Target, a rhodanese-related sulfurtransferase from Sulfurimonadaceae (possibly one domain of it): MNRFLFTTIFSFLFSSSLFSGVEQSYPTRELINSGIKIIDIRTESEWRQSGVLSGVYPITFFYDDGSYNVRLFLRQLNSVVEKGEKFALICRSGSRTKTVSRFLGQNGYNVVNLVGGMNYATKKVGIQPVKYLPNKGYIQ
Starting binder, a 67-residue minibinder: PEEPTEGLTEEEKRERKIEDTIYDILFLIVFIQLVIAKGRGPKNDKALKSFIKQLIEAIEKLIKLLQ

The two are predicted to dock like this:
């Protein structure tokens, strides 16, 4: 298949609206203290081991077995953020949130990807995580 | 992870499967977009083939659910 035909087929799958950029930001003290809601999409085991940023909303996207449930994630997310409300996503390194924030941005969410994740926040910025205290679930 | 289905009618279970399959398709498209953006190579081509296979399977599942 020539380059032109290959480009044409993939252009149908990847319209310009699907490639809209997502805001990228580092998890700085200024951002964390700004009052922006931060969704921690890591697993519960990761929260227990590392702790979390104070005031974070823990909502797992990728589970330990590699599975995900987009409908469940969106239901939980929508119980925390309002339509059009700017919020941020964090994971361990920024890799998972790169994927999830792109999906959310393409689906109309006003999302910020936190580059470098908890690694950056703790190792570069020096933010001390707080102990994760399990709750009985998400807002219903 | 799947939510409990207790108390759902058979039609409600089918509608949930349809919704889940649509979201799987949309999310697989995002995975494909990100692999394409990384460029060509043995690792990326392998990942692309895997995501395309999964996308085809999800599309076939959706067609059956919409019968």

The site on the target combines greasy, aromatic and positively charged surface. Loop residues F61, F62, Y63, S67, Y68 and N69 line one part. Helical residues supply the rest: V70, R71, L72, L74 and R75 in one stretch, and K98, T99, V100, R102, F103 and Q106 in another. The binder meets this surface with its N-terminal loop, through P1 and E3, and with its first helix, from R16 to L34. E3, E19 and D20 all form salt bridges with the target's R71, while Y23, F27, V30, F31 and L34 supply most of the nonpolar contact.

Everything here, poses and outcomes alike, comes from computation on modeled structures, not from experiment, so each effect on binding is a prediction. Each trial is compared with the working design, the best one so far.

Trial 1 makes the edit Q33→K, and predicted affinity is much lower. In the working design, Q33 sits on the first helix, touching the target's F19 and hydrogen-bonding to its Q106. With lysine, the model no longer settles on a trustworthy pose. The added positive charge, close to the target's R102, is a likely reason. Q33 stays.

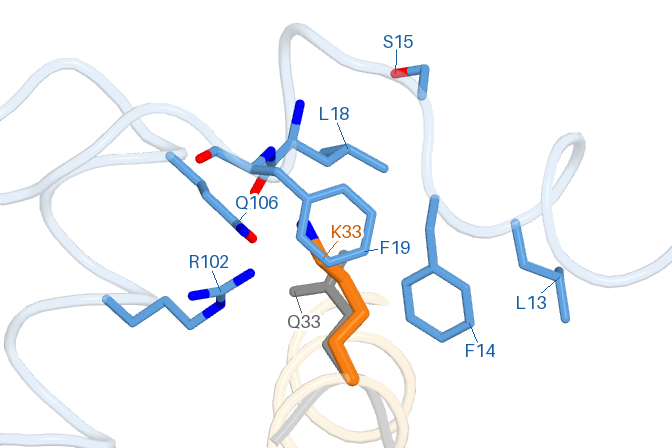
Q33→K on the first helix, with the old side chain in gray, the new one in orange and target residues, including F19, R102 and Q106, in blue; the variant is laid onto the earlier pose. Only one of the repeated predictions is pictured each time, with dashes for its possible hydrogen bonds; a bond that most other predictions lack is treated as absent in the text.

Trial 2 makes the edit P1→L, which is strongly disfavored by the calculation. P1 begins the binder's N-terminal loop, where it rests against the target's Y63 and Y68 while its backbone hydrogen-bonds to N69. Leucine is also nonpolar, but its variant has no reliable pose. Perhaps the stiffer proline holds the loop's end in place better. The working design keeps P1.

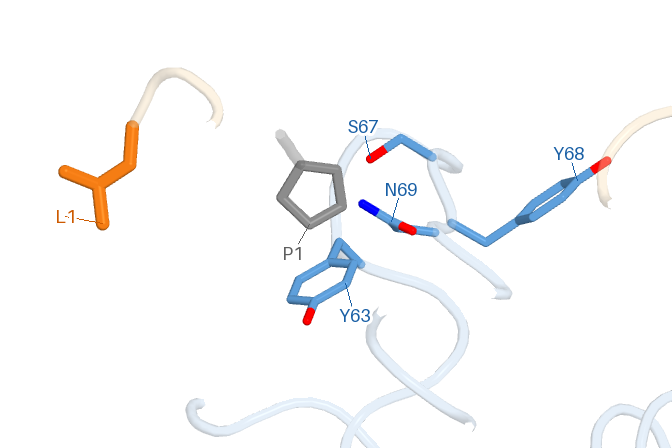
P1→L in the N-terminal loop, laid onto the earlier pose, with the target's Y63, S67, Y68 and N69.

Trial 3 makes the edit F27→A, and predicted affinity is lower. F27 is the broadest nonpolar contact on the first helix, reaching the target's F61, F62, Y68, V70, T99 and F103. Alanine keeps only a stub of that side chain, and the predicted placement becomes uncertain. The lost aromatic bulk probably accounts for the drop, so F27 remains.

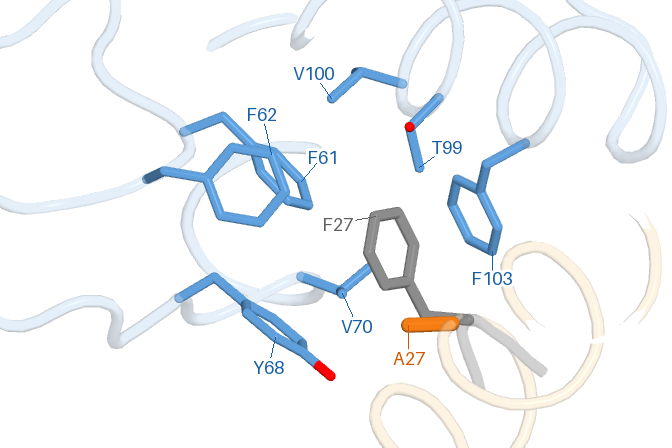
F27→A, laid onto the earlier pose, among target residues including F61, F62, Y68, V70 and F103.

Trial 4 makes the edit L34→W. The calculation puts this variant far below the working design. L34 lies further along the first helix, against the target's T99 and R102. Tryptophan is nonpolar too, but much larger, and the model finds no dependable way to dock it. A side chain too big for the space is a plausible cause. L34 is kept.

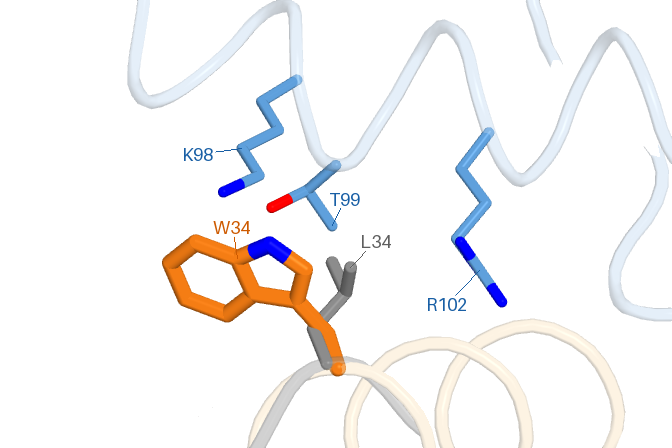
L34→W, laid onto the earlier pose, beside the target's K98, T99 and R102.

Trial 5 makes the edit I36→Y, and the predicted affinity falls a long way. I36 is on the first helix but has no steady contact with the target, so there is no lost contact to blame. The variant also lacks a trustworthy pose. The larger, more polar side chain may disturb the binder itself, though the contacts cannot show this. I36 stays.

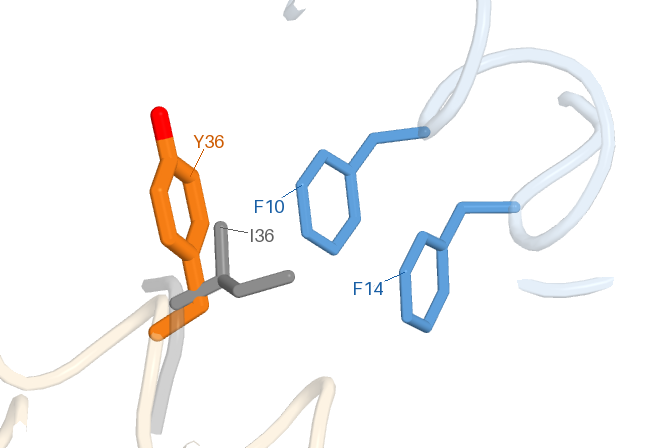
I36→Y, laid onto the earlier pose, with the nearest target residues, F10 and F14.

Trial 6 makes the edit E19→Q, and this one is favored by the calculation. E19 is on the first helix, where it touches the target's R71 and forms a salt bridge with it. Glutamine is about the same size and keeps the touch, but gives up the charge pairing. The contacts alone don't explain the gain; one possibility is that R71, already paired with E3 and D20, has little need of a third acid. Q19 enters the working design.

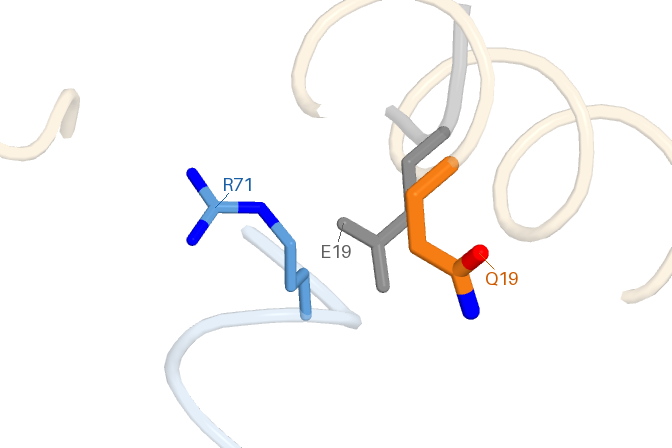
E19→Q on the first helix, facing the target's R71.

Trial 7 makes the edit D20→K, and predicted affinity is far lower. D20, next to the new Q19, touches the target's R71 and pairs with it in a salt bridge. Lysine reverses the charge, and the model loses confidence in where the binder sits. Repulsion between two positive side chains is the likely explanation. D20 is retained.

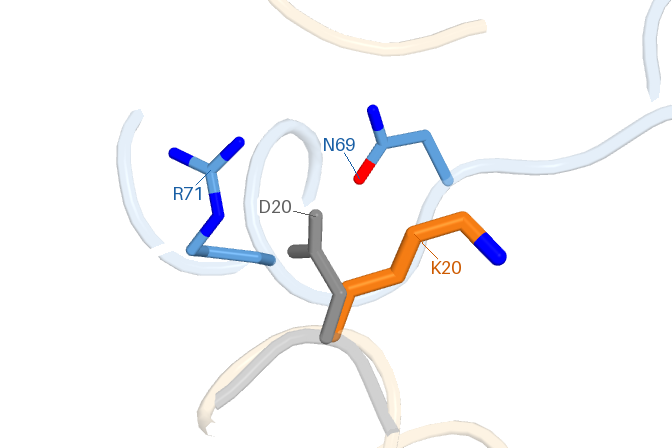
D20→K, laid onto the earlier pose, near the target's N69 and R71.

Trial 8 makes the edit R16→Q, which the calculation disfavors strongly. R16, near the start of the first helix, lies against the target's R71 even though both are positively charged. Neutral glutamine ought to ease that repulsion, yet the variant has no firm pose. The contacts offer no explanation, and R16 stays.

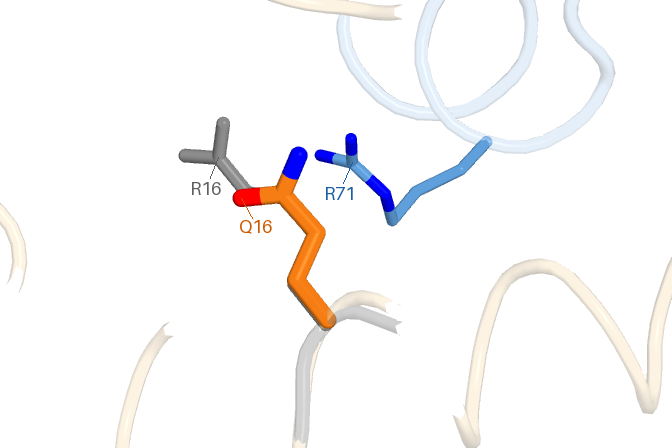
R16→Q, laid onto the earlier pose, beside the target's R71.

Trial 9 makes the edit D20→F, and again the predicted affinity is much lower. The same aspartate, with its salt bridge to the target's R71, gives way to a large nonpolar ring, and the modeled pose cannot be relied on. As with lysine, the negative charge facing R71 is gone, which probably matters most. D20 stays in the working design.

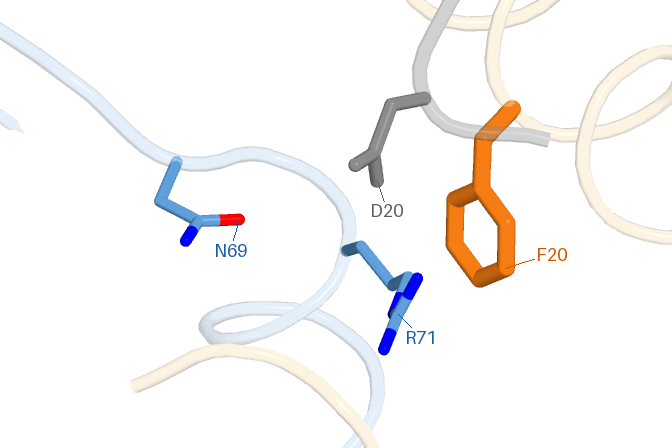
D20→F on the first helix, with the target's N69 and R71.

Trial 10 makes the edit E3→Y, and the result is a large predicted loss. E3, in the N-terminal loop, forms salt bridges with the target's R71 and R75 and lies against L72. Tyrosine could offer nonpolar contact but no negative charge, and no convincing pose emerges. Losing the acid between two arginines is a reasonable cause. E3 is kept.

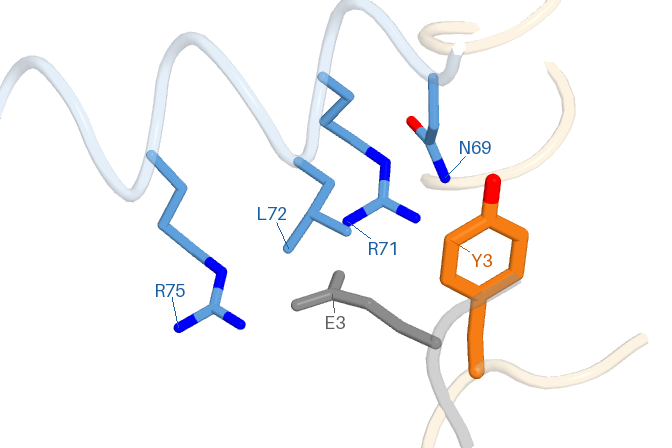
E3→Y in the N-terminal loop, laid onto the earlier pose, with the target's N69, R71, L72 and R75.

Trial 11 makes the edit D24→H, and predicted affinity is much higher. D24 is on the first helix and has no steady contact with the target. Histidine at the same place both touches the target's Y68 and hydrogen-bonds to it. Elsewhere, P1 picks up contact with S67, and E3 with R75. A side chain that is both aromatic and polar seems to suit Y68, which is both as well. H24 joins Q19 in the working design.

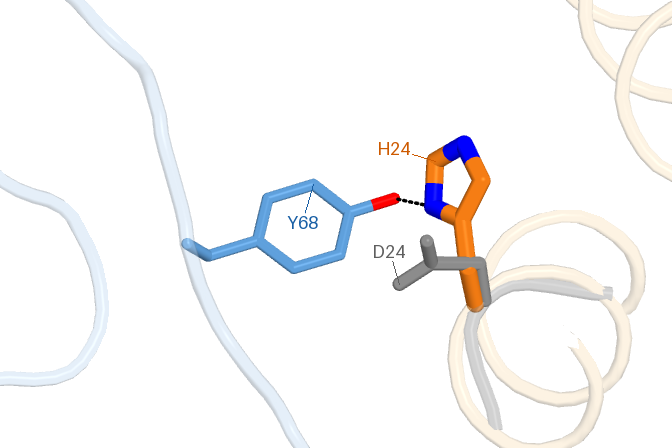
D24→H near the target's Y68, with the old binder laid onto the new pose.

Trial 12 makes the edit E3→W, and the variant comes out lower in predicted affinity. Tryptophan still lies against the target's L72 and R75, as E3 does, but the salt bridges to R71 and R75 disappear. P1 also loses its contacts with S67 and Y68 and its backbone hydrogen bond to N69. Nonpolar contact apparently doesn't make up for the missing negative charge. E3 holds its place.

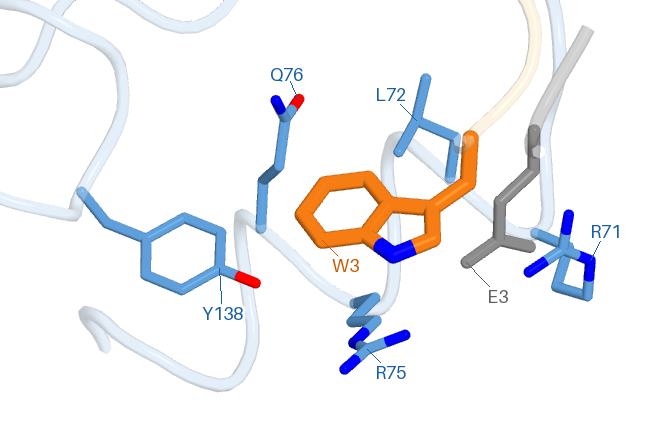
E3→W in the N-terminal loop, with target residues including R71, L72 and R75.

Trial 13 makes the edit Y23→I, which drops predicted affinity sharply. Y23, on the first helix, spans the target's V70, R71 and L74. Isoleucine reaches only V70, and P1 at the same time loses its contacts with S67, Y68 and N69. The smaller side chain, without a ring, probably covers too little of this surface. Y23 remains.

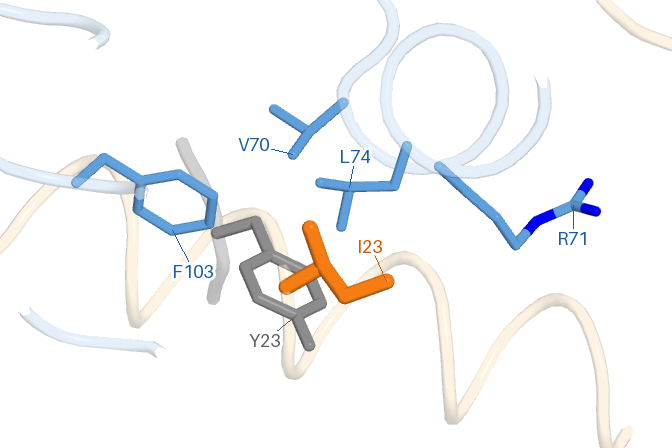
Y23→I on the first helix, with the target's V70, R71, L74 and F103.

Trial 14 makes the edit E15→D, and predicted affinity is essentially unchanged. Neither side chain has a steady contact with the target, and both carry the same negative charge, so a flat result is unsurprising. The working design keeps E15.

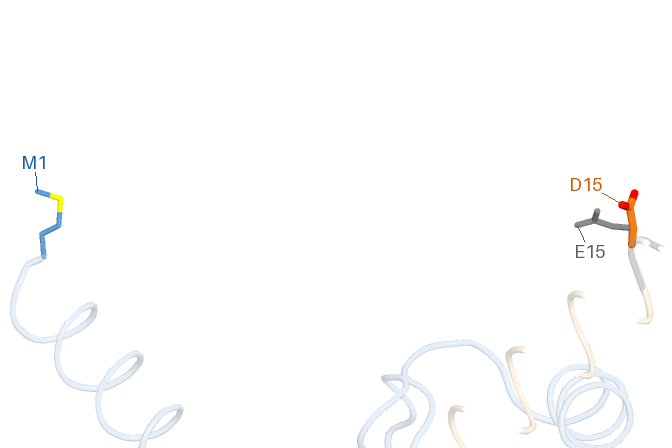
E15→D on the first helix, with M1 the only target residue nearby.

Trial 15 makes the edit D20→Y, and the calculation disfavors it. D20's salt bridge with the target's R71 is lost, and tyrosine finds no steady contact of its own. The whole binder is also placed differently, so the drop can't be read from this one position alone. Still, it is the third replacement here to remove the acid and lose ground. D20 stays.

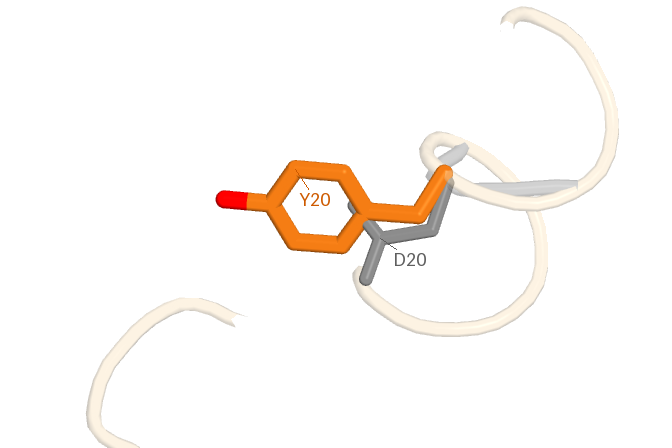
D20→Y, with the old binder laid onto the new pose; no target residue is close enough to be drawn.

Trial 16 makes the edit F31→Q, and predicted affinity is higher. F31, on the first helix, lies against the target's F62, Y68 and T99. Glutamine gives up all of that contact and instead hydrogen-bonds to Y68, while Q33 loses a hydrogen bond to R102. On balance, a polar partner for Y68 may be worth more here than the ring. Q31 joins Q19 and H24 in the working design.

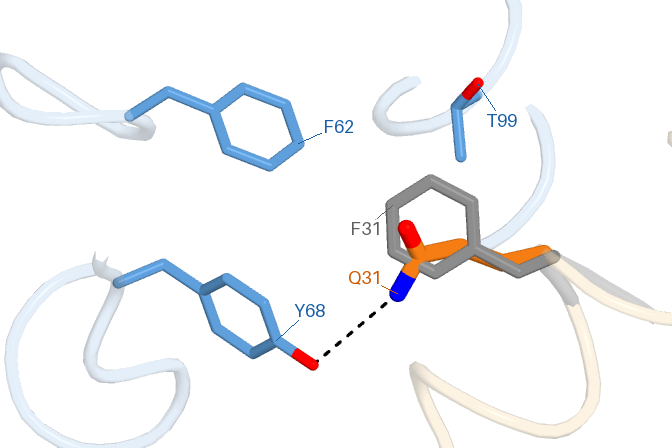
F31→Q on the first helix, with the target's F62, Y68 and T99.

Trial 17 makes the edit R16→Q, this time with H24 and Q31 also in place, and predicted affinity barely moves. Glutamine still rests against the target's R71, as arginine does, and the like charges no longer face each other. Relieving that repulsion brings no visible benefit, perhaps because it costs little to begin with. R16 stays.

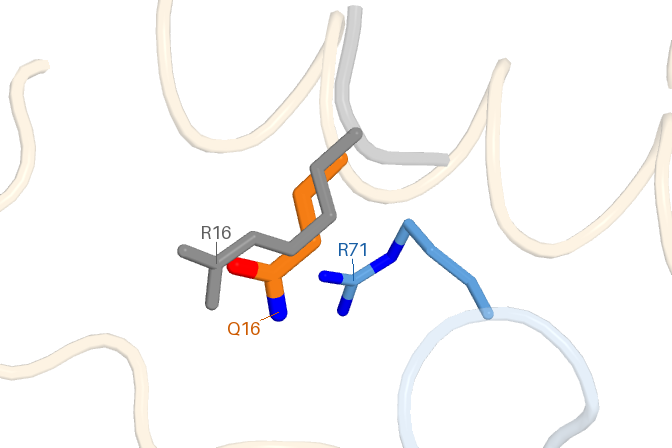
R16→Q on the first helix, beside the target's R71.

The best design overall is therefore the starting binder with E19→Q, D24→H and F31→Q, and its predicted affinity is far higher than the start's: PEEPTEGLTEEEKRERKIQDTIYHILFLIVQIQLVIAKGRGPKNDKALKSFIKQLIEAIEKLIKLLQ

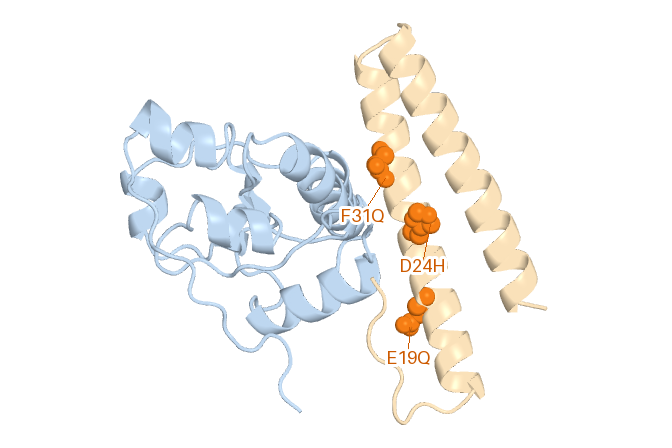
The whole final complex, with the target in pale blue, the binder in pale orange and the three changed side chains as orange spheres.

What does this target want from a binder? The predictions favor negative charge at two places facing its arginines. Position 20 should stay acidic for R71, since lysine, phenylalanine and tyrosine all lose ground there. Position 3 should stay acidic for R71 and R75, since neither tyrosine nor tryptophan replaces glutamate. More acid is not always better, though: at position 19, neutral glutamine is preferred to glutamate.

Along the nonpolar stretch, large aromatic side chains are favored at 23 and 27, where isoleucine and alanine respectively fall short. Position 34 does better with leucine than with bulky tryptophan. Around Y68, the calculation prefers side chains that can hydrogen-bond: histidine at 24 and glutamine at 31. Proline at 1 and neutral glutamine at 33 are also worth keeping, each on the evidence of a single substitution.

The things to avoid are positive charge at 20 or 33, loss of the acid at 3 or 20, and oversized side chains at 34. Position 16 calls for caution: glutamine there looks very poor in one version of the design and neutral in a later one, so its effect seems to depend on the rest of the binder. Position 36 is a reminder that a residue without steady target contact can still matter to the prediction, while the swap between two acids at 15 makes no real difference.